Scientist: The target is a GntR family transcriptional regulator from Alphaproteobacteria, with this sequence: MNVRLRQTDPIAPQLVAALRQSIADMRLRPGEALSEKDIALRYGVSRQPVREAFIKLSEAGLVEIRPSRGTFVMKISVRAVANARFVREAIEADITRDAGRLAKPHHVETLRRCLGEQEAAAAADDYWRFNQCDEAFHRAIAEIVECDYAWRVVESARIQTDRVRYLSLPAASPMPLLISQHSEIVERLEARDAEGAEAAMRRHLREILLALPRIAEANPELFSDTELPEHSRGLVSRDEG

The starting design is a 73-residue minibinder: MNLKDFDLDAMGDFFYDNFYFDYFPKYFKQVFKYKDEHSKSSLPDEGHKVFLKFLFEKDRELFEKIYKKFLEQ

A model of the two together, with the target as the first chain:
């Protein structure tokens, strides 16, 4: 692991960030047992900040602390991912509608720069850079309406969807499709079509619902449950033809 | 060539920083299966190093491309 902890800053928050990343990119696999001793050794720290990090990760729903049995990376829950997506849609669609009325030329320029970086990442088959640009794109839209609290809620919900995204990018949610969806959102914002931008964002955020059942069926050992909740059923029908 | 001839820690860090995210989505099922099949052996603790060992054994051409770039840095 190439992450070095800064000794001048609190250790536990840095461990939370590093372990969250390892869970999201699956260097720590769903269901994997976590060792306080091994993690302390790997990062060159005592076990106390590691335990503190495990508590924070448990509060975020990324690990489960089983008394007397250890700490385990949570398996992926289709229900939890769909619930997080539901919250994201409610907030980000509303944000995007308001951005359609509030966006200035420099906001649109920033979004097109994000698209250019995503196109470059896709051409290079660089999923990591693509995902960084994806977060920047959604954050840039949220910044147009200047509601930091809304972005913090969205950022928290993204934690639940990260692992499915990494599993889905080569087949179920290809980078060119995601770029085309982002491009439509930007076109609607530039045209000041608030309602069209909102609808485009809703369609974009529903894309993961097509991938979820297929990824879960292909990888049952990584998932704790496999059925969509009622609020997500029937929302999408993808024309593959 | 033999896996012990490589500095897995240094090459692993290089792999994570430059290639892991590009290849993981294409290989994750095979890597997890590889880890399960070798769960009683001396596998590295970190997932990206397990992945690198998988490449050495199952896709030597890709491993050697990565190693060449590691040496060029």
């Amino acid at each position: 692991m190439n992450v070095r902890l800064r000794q001048t800053d609190p250790i536990a928050p840095q461990l939370v960030a590093a372990l969250r990343q390892s869970i999201a990119d699956m260097r720590l696999r769903p269901g994997e047992a976590l060792s306080e001793k091994d993690i302390a050794l790997r990062y060159g720290v005592s076990r106390q900040p590691v335990r503190e990090a495990f508590i924070k990760l448990s509060e975020a729903g990324l690990v489960e602390i089983r008394p007397s049995r250890g700490t385990f990376v949570m398996k992926i829950s289709v229900r939890a991912v769909a619930n997080a997506r539901f919250v994201r849609e409610a907030i980000e669609a509303d944000i995007t509608r308001d951005a359609g009325r509030l966006a200035k030329p420099h906001h649109v320029e920033t979004l097109r720069r994000c698209l250019g970086e995503q196109e470059a990442a896709a051409a290079a088959d660089d999923y990591w850079r693509f995902n960084q640009c994806d977060e920047a794109f959604h954050r840039a839209i949220a910044e147009i309406v200047e509601c930091d609290y809304a972005w913090r809620v969205v950022e928290s919900a993204r934690i639940q969807t990260d692992r499915v995204r990494y599993l889905s990018l080569p087949a179920a949610s290809p980078m060119p499709l995601l770029i085309s969806q982002h491009s439509e959102i930007v076109e609607r914002l530039e045209a000041r079509d608030a309602e069209g931008a909102e609808a485009a964002m809703r369609r974009h955020l529903r894309e993961i619902l097509l991938a979820l059942p297929r990824i879960a069926e292909a990888n049952p050992e990584l998932f704790s449950d496999t059925e969509l909740p009622e609020h997500s059923r029937g929302l999408v029908s993808r024309d593959e033809g | 060539m033999n896996l012990k001839d490589f500095d897995l820690d240094a090459m692993g860090d290089f792999f994570y920083d430059n290639f892991y995210f590009d290849y993981f989505p294409k290989y994750f099922k095979q890597v997890f299966k590889y880890k399960d099949e070798h769960s009683k052996s001396s596998l590295p603790d970190e997932g990206h190093k397990v992945f690198l060992k998988f490449l050495f054994e199952k896709d030597r051409e890709l491993f050697e491309k990565i190693y060449k770039k590691f040496l060029e840095q």

How does it sit on the target?

Colleague: Mostly through its first helix. Binder Y16, Y20, F21 and F24 lie along target D25, M26 and R27, while binder F28 meets target L167, N219 and L222. Binder K35 and D36 form salt bridges with target E32 and R29, respectively. All structures and outcomes here come from computational predictions assessed at the interface, not from measurements.

Scientist: What does the first step, binder Y20I+G47E, do?

Colleague: Computed binding goes down sharply. Y20 lies against target D25 and R27 and hydrogen-bonds to their backbone, while G47, in the second helix, grazes that arginine. The variant has no reliable placement. Isoleucine lacks tyrosine's ring and hydroxyl, but either substitution could be responsible.

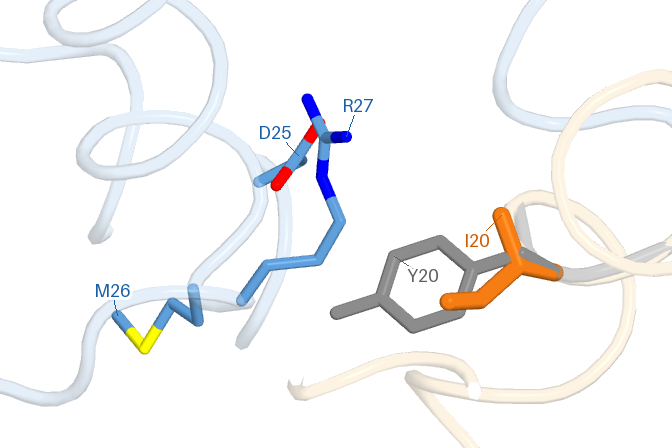
Y20I overlaid on the earlier pose, with the old side chain gray, the new one orange, and target D25, M26 and R27 blue. Here and below, any dashes link polar atoms that lie close in one sampled model; the text goes by what most predictions agree on, which may be fewer bonds.

Scientist: And F21Q+F28K?

Colleague: The pair is predicted to weaken binding greatly. F21 rests on target D25, W128 and Y166, and F28 on the patch around target L167. Polar replacements probably suit these largely nonpolar neighbors poorly, and no dependable pose emerges.

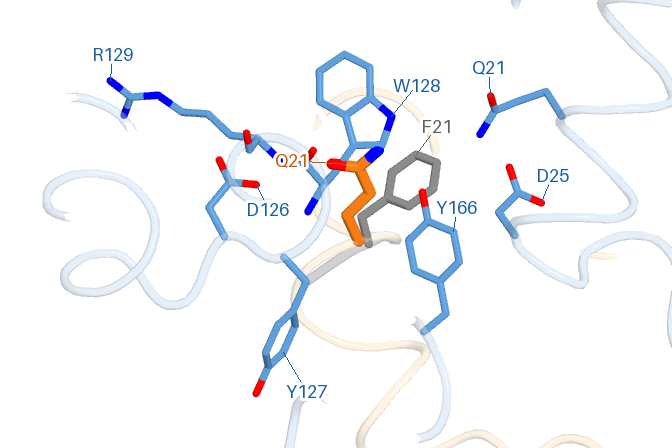
F21Q overlaid on the earlier pose, near target D25, W128 and Y166.

Scientist: What about D45S, in the second helix?

Colleague: It is far inferior by the score. D45 has no consistent target partner in this design, so the contacts don't explain why serine leaves the binder's placement uncertain.

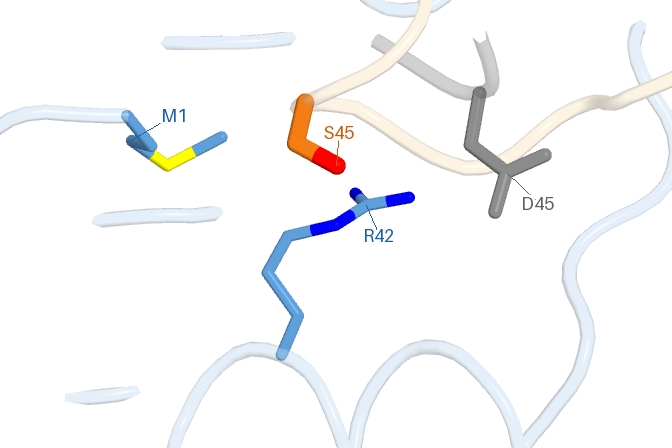
D45S on the earlier pose, with target M1 and R42.

Scientist: How does Y16F+F21S fare?

Colleague: It is predicted to be strongly deleterious, with no convincing pose. Y16 hydrogen-bonds to target D25 and R27, and phenylalanine has no hydroxyl to offer them. Serine removes the ring that meets target W128 and Y166. Both losses may contribute.

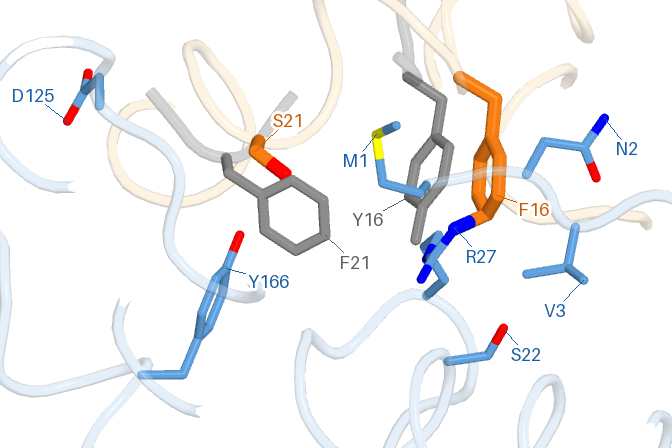
Y16F+F21S, with target residues including R27, D125 and Y166.

Scientist: What happens with F24A alone?

Colleague: Computed binding drops steeply. F24 lies against target M26, whose flexible, sulfur-containing side chain suits an aromatic partner. Alanine is probably too short to reach it, though the variant's pose is too uncertain to tell.

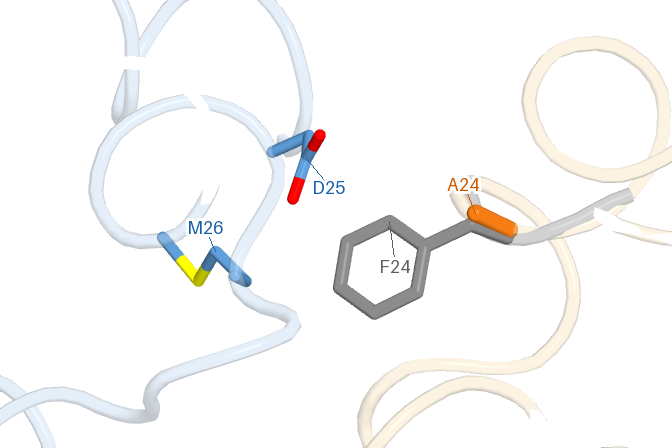
F24A overlaid on the earlier pose, beside target D25 and M26.

Scientist: And Y16H+F28L?

Colleague: By the score it is much inferior, and the binder has no clear position. Histidine may not reproduce tyrosine's hydrogen bonds to target D25 and R27. Leucine stays hydrophobic but offers target L167 and L222 a different shape. The effects can't be separated.

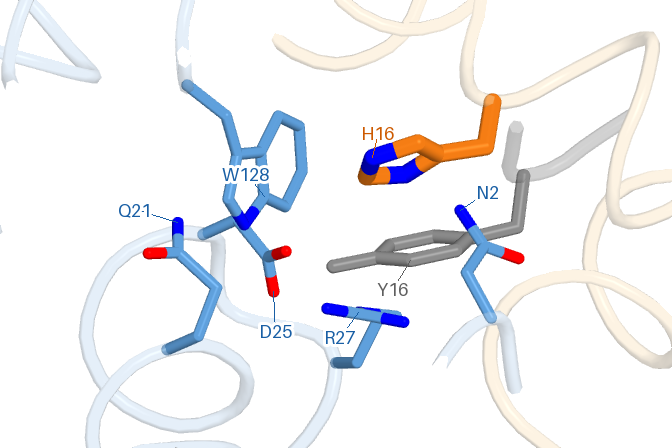
Y16H, with target Q21, D25, R27 and W128.

Scientist: What about F28G by itself?

Colleague: It is predicted to weaken binding severely. Glycine leaves no side chain for target L167, N219 and L222, and the pose becomes doubtful. This suggests that F28's packing matters, although glycine may also loosen the helix.

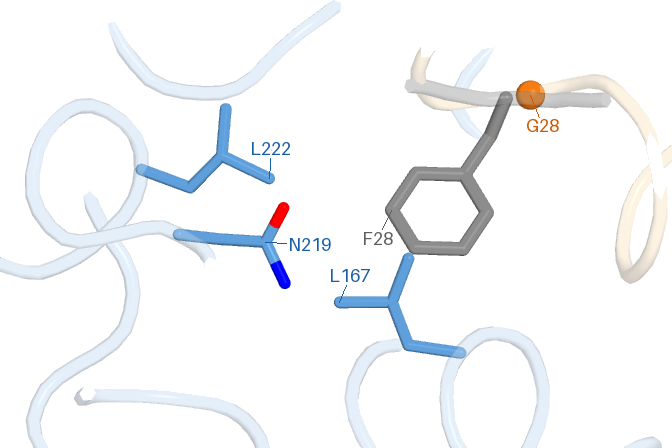
F28G on the earlier pose, with target L167, N219 and L222.

Scientist: And Y20E?

Colleague: Computed binding falls a long way, with no trustworthy pose. Glutamate might in principle pair with target R27, but it gives up tyrosine's ring and would put negative charge near target D25, plausibly a poor trade.

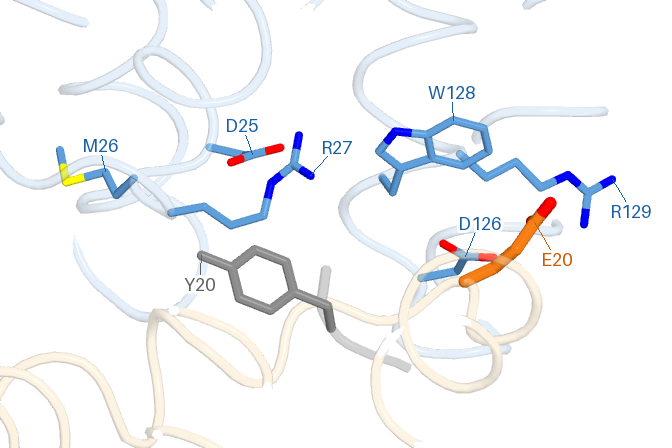
Y20E overlaid on the earlier pose, near target D25, M26 and R27.

Scientist: What does Y16H+E46M give?

Colleague: Another large fall in computed binding, and an unresolved placement. Besides changing Y16, it removes an acidic side chain lying against target R42. Both variants with H16 fare badly, which casts suspicion on histidine without isolating it.

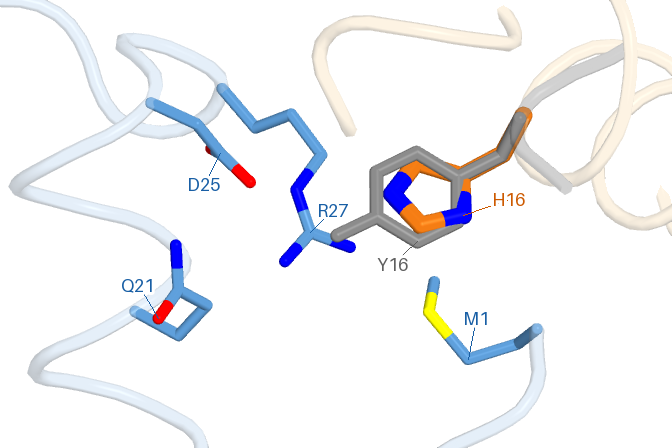
Y16H, with target M1, Q21, D25 and R27.

Scientist: How about F32Y?

Colleague: It is predicted to be highly deleterious, so the start remains the best design so far. F32 touches target R29 and L222 and makes a backbone hydrogen bond with that arginine. The added hydroxyl may be hard to accommodate, but without a credible pose that is conjecture.

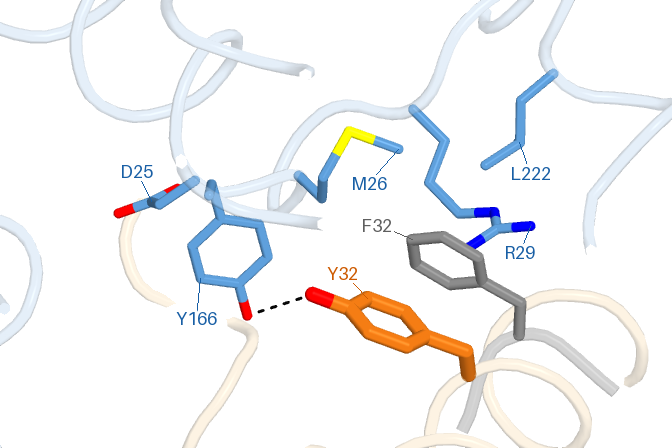
F32Y, with target M26, R29 and L222.

Scientist: What does G47F do?

Colleague: Computed binding goes up, making this the best design so far. Where glycine only brushes target R27, phenylalanine settles against it, plausibly because a ring suits arginine's flat, charged end. Binder S42 gains contact with target E32 and a hydrogen bond to the backbone of target A33, and binder L43 meets target I39. Some contacts go, including binder Y20's hydrogen bond to the target R27 backbone.

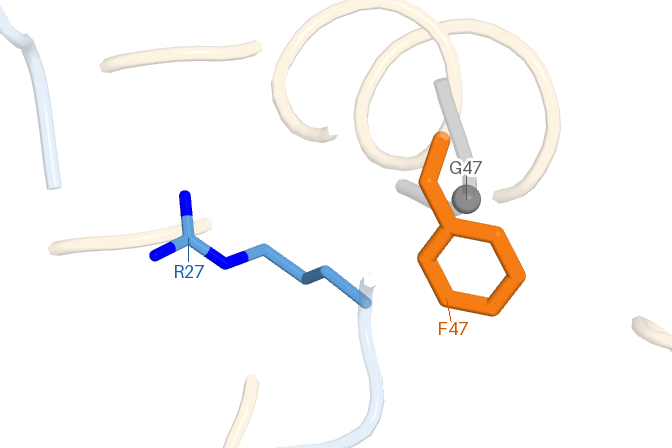
G47F beside target R27.

Scientist: With F47 carried forward, what about P25S+F28I?

Colleague: That step is far inferior by the score, and its pose is unreliable. Beforehand, P25 contacts target L169, and F28 contacts target L167 and N219. Small, polar serine and branched isoleucine may each cover this surface less well.

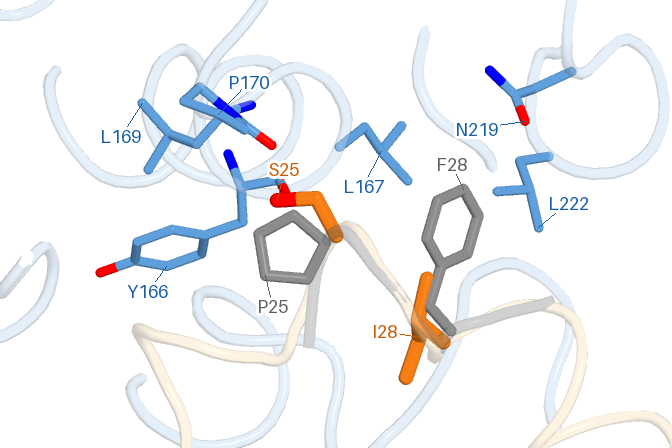
P25S+F28I overlaid on the earlier pose, with target L167, L169 and N219.

Scientist: And D17Y+D22K?

Colleague: It is predicted to strengthen binding, and both substitutions join the best design so far. The two aspartates hardly reach the target. Y17 now rests on target M1 and W128, while K22 lies against target Y127 and forms a salt bridge with target D125. Binder Y16 also gains target W128, and binder F24 and P25 gain target L167. Added packing and a positive charge beside an acidic loop could both help, but neither substitution appears alone.

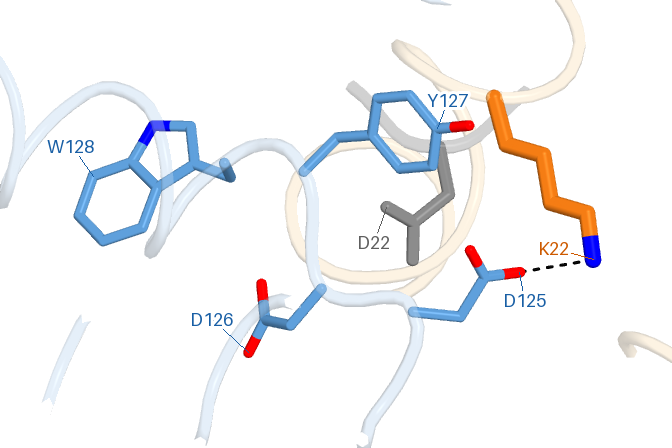
D22K, with target D125, D126, Y127 and W128.

Scientist: From there, what does Y17F+F28P do?

Colleague: Computed binding goes down, so neither is kept. F17 retains target W128 but loses target M1. P28 only skims target N219, giving up both leucines, and binder K29 loses its hydrogen bond to the backbone of target A218. Proline may distort the helix, though Y17F could share the blame.

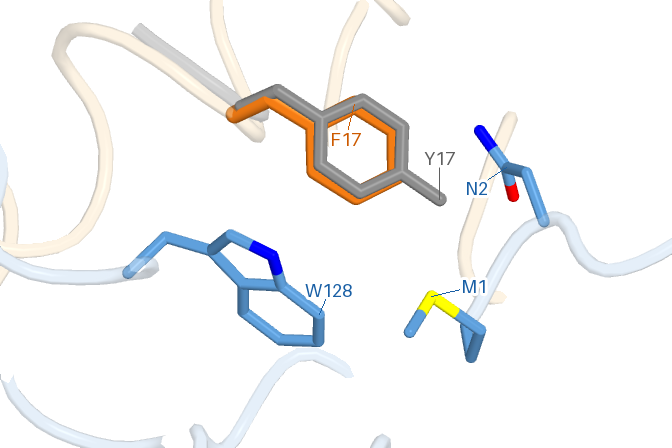
Y17F, with target M1, N2 and W128.

Scientist: What about H48L?

Colleague: It is predicted to be beneficial and is carried forward. H48 touches target M1 and R27 and hydrogen-bonds to the latter. Leucine keeps only the packing against that arginine, and binder Y16 loses target M1. The contacts don't explain the gain; perhaps leucine suits the second helix better.

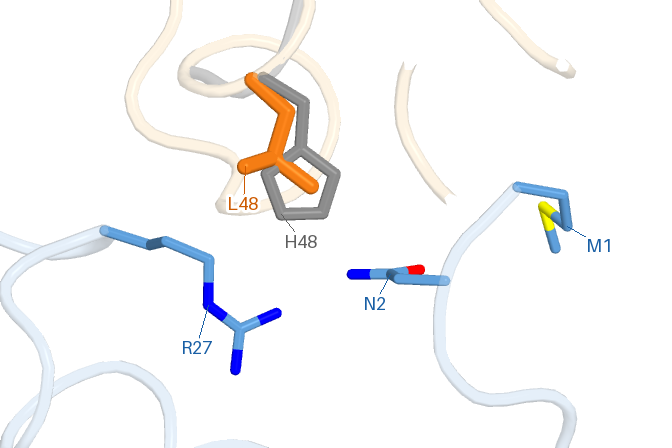
H48L, with target M1, N2 and R27.

Scientist: And F21R?

Colleague: It is predicted to weaken binding drastically. F21 nestles among target D25, Y127, W128 and Y166, whereas arginine finds no lasting partner. The binder shifts, with Y16 losing its hydrogen bond to target Q21 and Y17 leaving target W128. This aromatic site seems to prefer an uncharged ring.

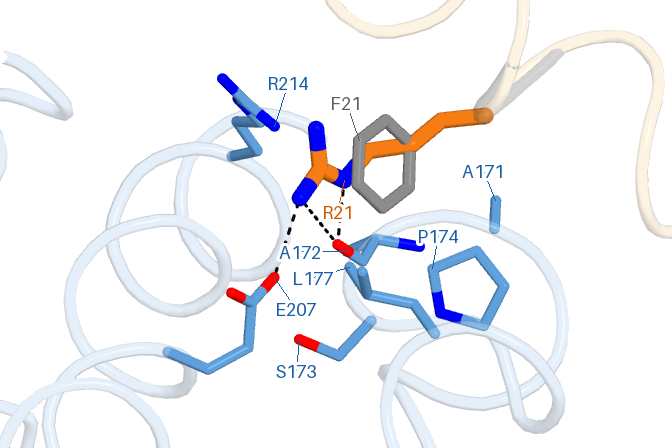
F21R with the old binder overlaid on the new pose, near target P174, L177, E207 and R214.

Scientist: What happens with D36W?

Colleague: Computed binding goes down heavily, and the binder can't be placed with confidence. Tryptophan cannot replace aspartate's salt bridge with target R29, and its bulk may add to the cost.

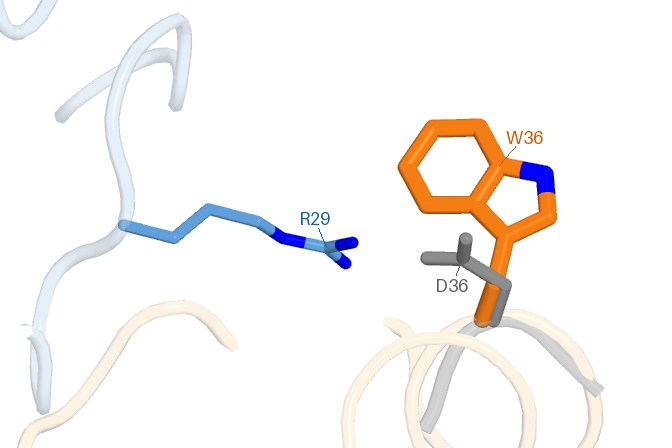
D36W overlaid on the earlier pose, beside target R29.

Scientist: Which design is best overall?

Colleague: The one carrying D17Y+D22K+G47F+H48L, which is far superior to the start by the score and has a confidently predicted interface. Its sequence is: MNLKDFDLDAMGDFFYYNFYFKYFPKYFKQVFKYKDEHSKSSLPDEFLKVFLKFLFEKDRELFEKIYKKFLEQ

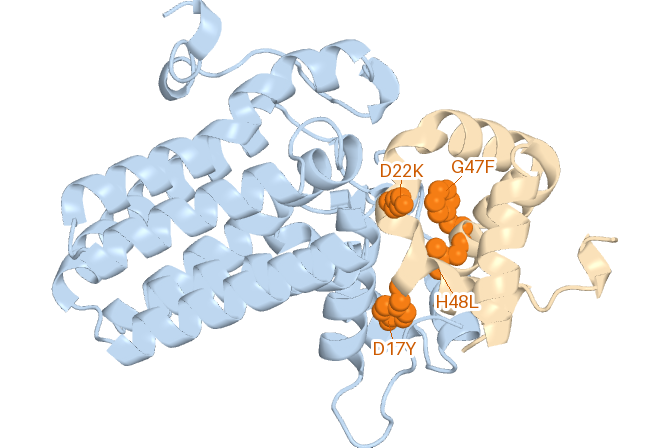
The whole final complex, with the target pale blue, the binder pale orange, and side chains that differ from the start as orange spheres.

Scientist: So what does this target want from a binder?

Colleague: The predictions favor an aromatic face on the first helix. Binder Y16 and Y20 supply rings and hydrogen bonds around target D25 and R27, and binder Y17 and F21 meet target W128. F24 covers target M26, F28 meets target L167 and L222, and F32 lies against target R29. Single substitutions support binder positions 20, 21, 24, 28 and 32, while the evidence for 16, 17 and 22 comes only from pairs.

Around that face, they favor complementary charges, with binder K22 opposite target D125 and binder D36 opposite target R29. On the second helix, they prefer hydrophobic F47 and L48 against target R27, and keeping binder D45, which pairs with target R42 in the final design. They argue against shrinking the central aromatic side chains, replacing them with charges, adding a hydroxyl at binder position 32, or trading the aspartate at 36 for a bulky ring.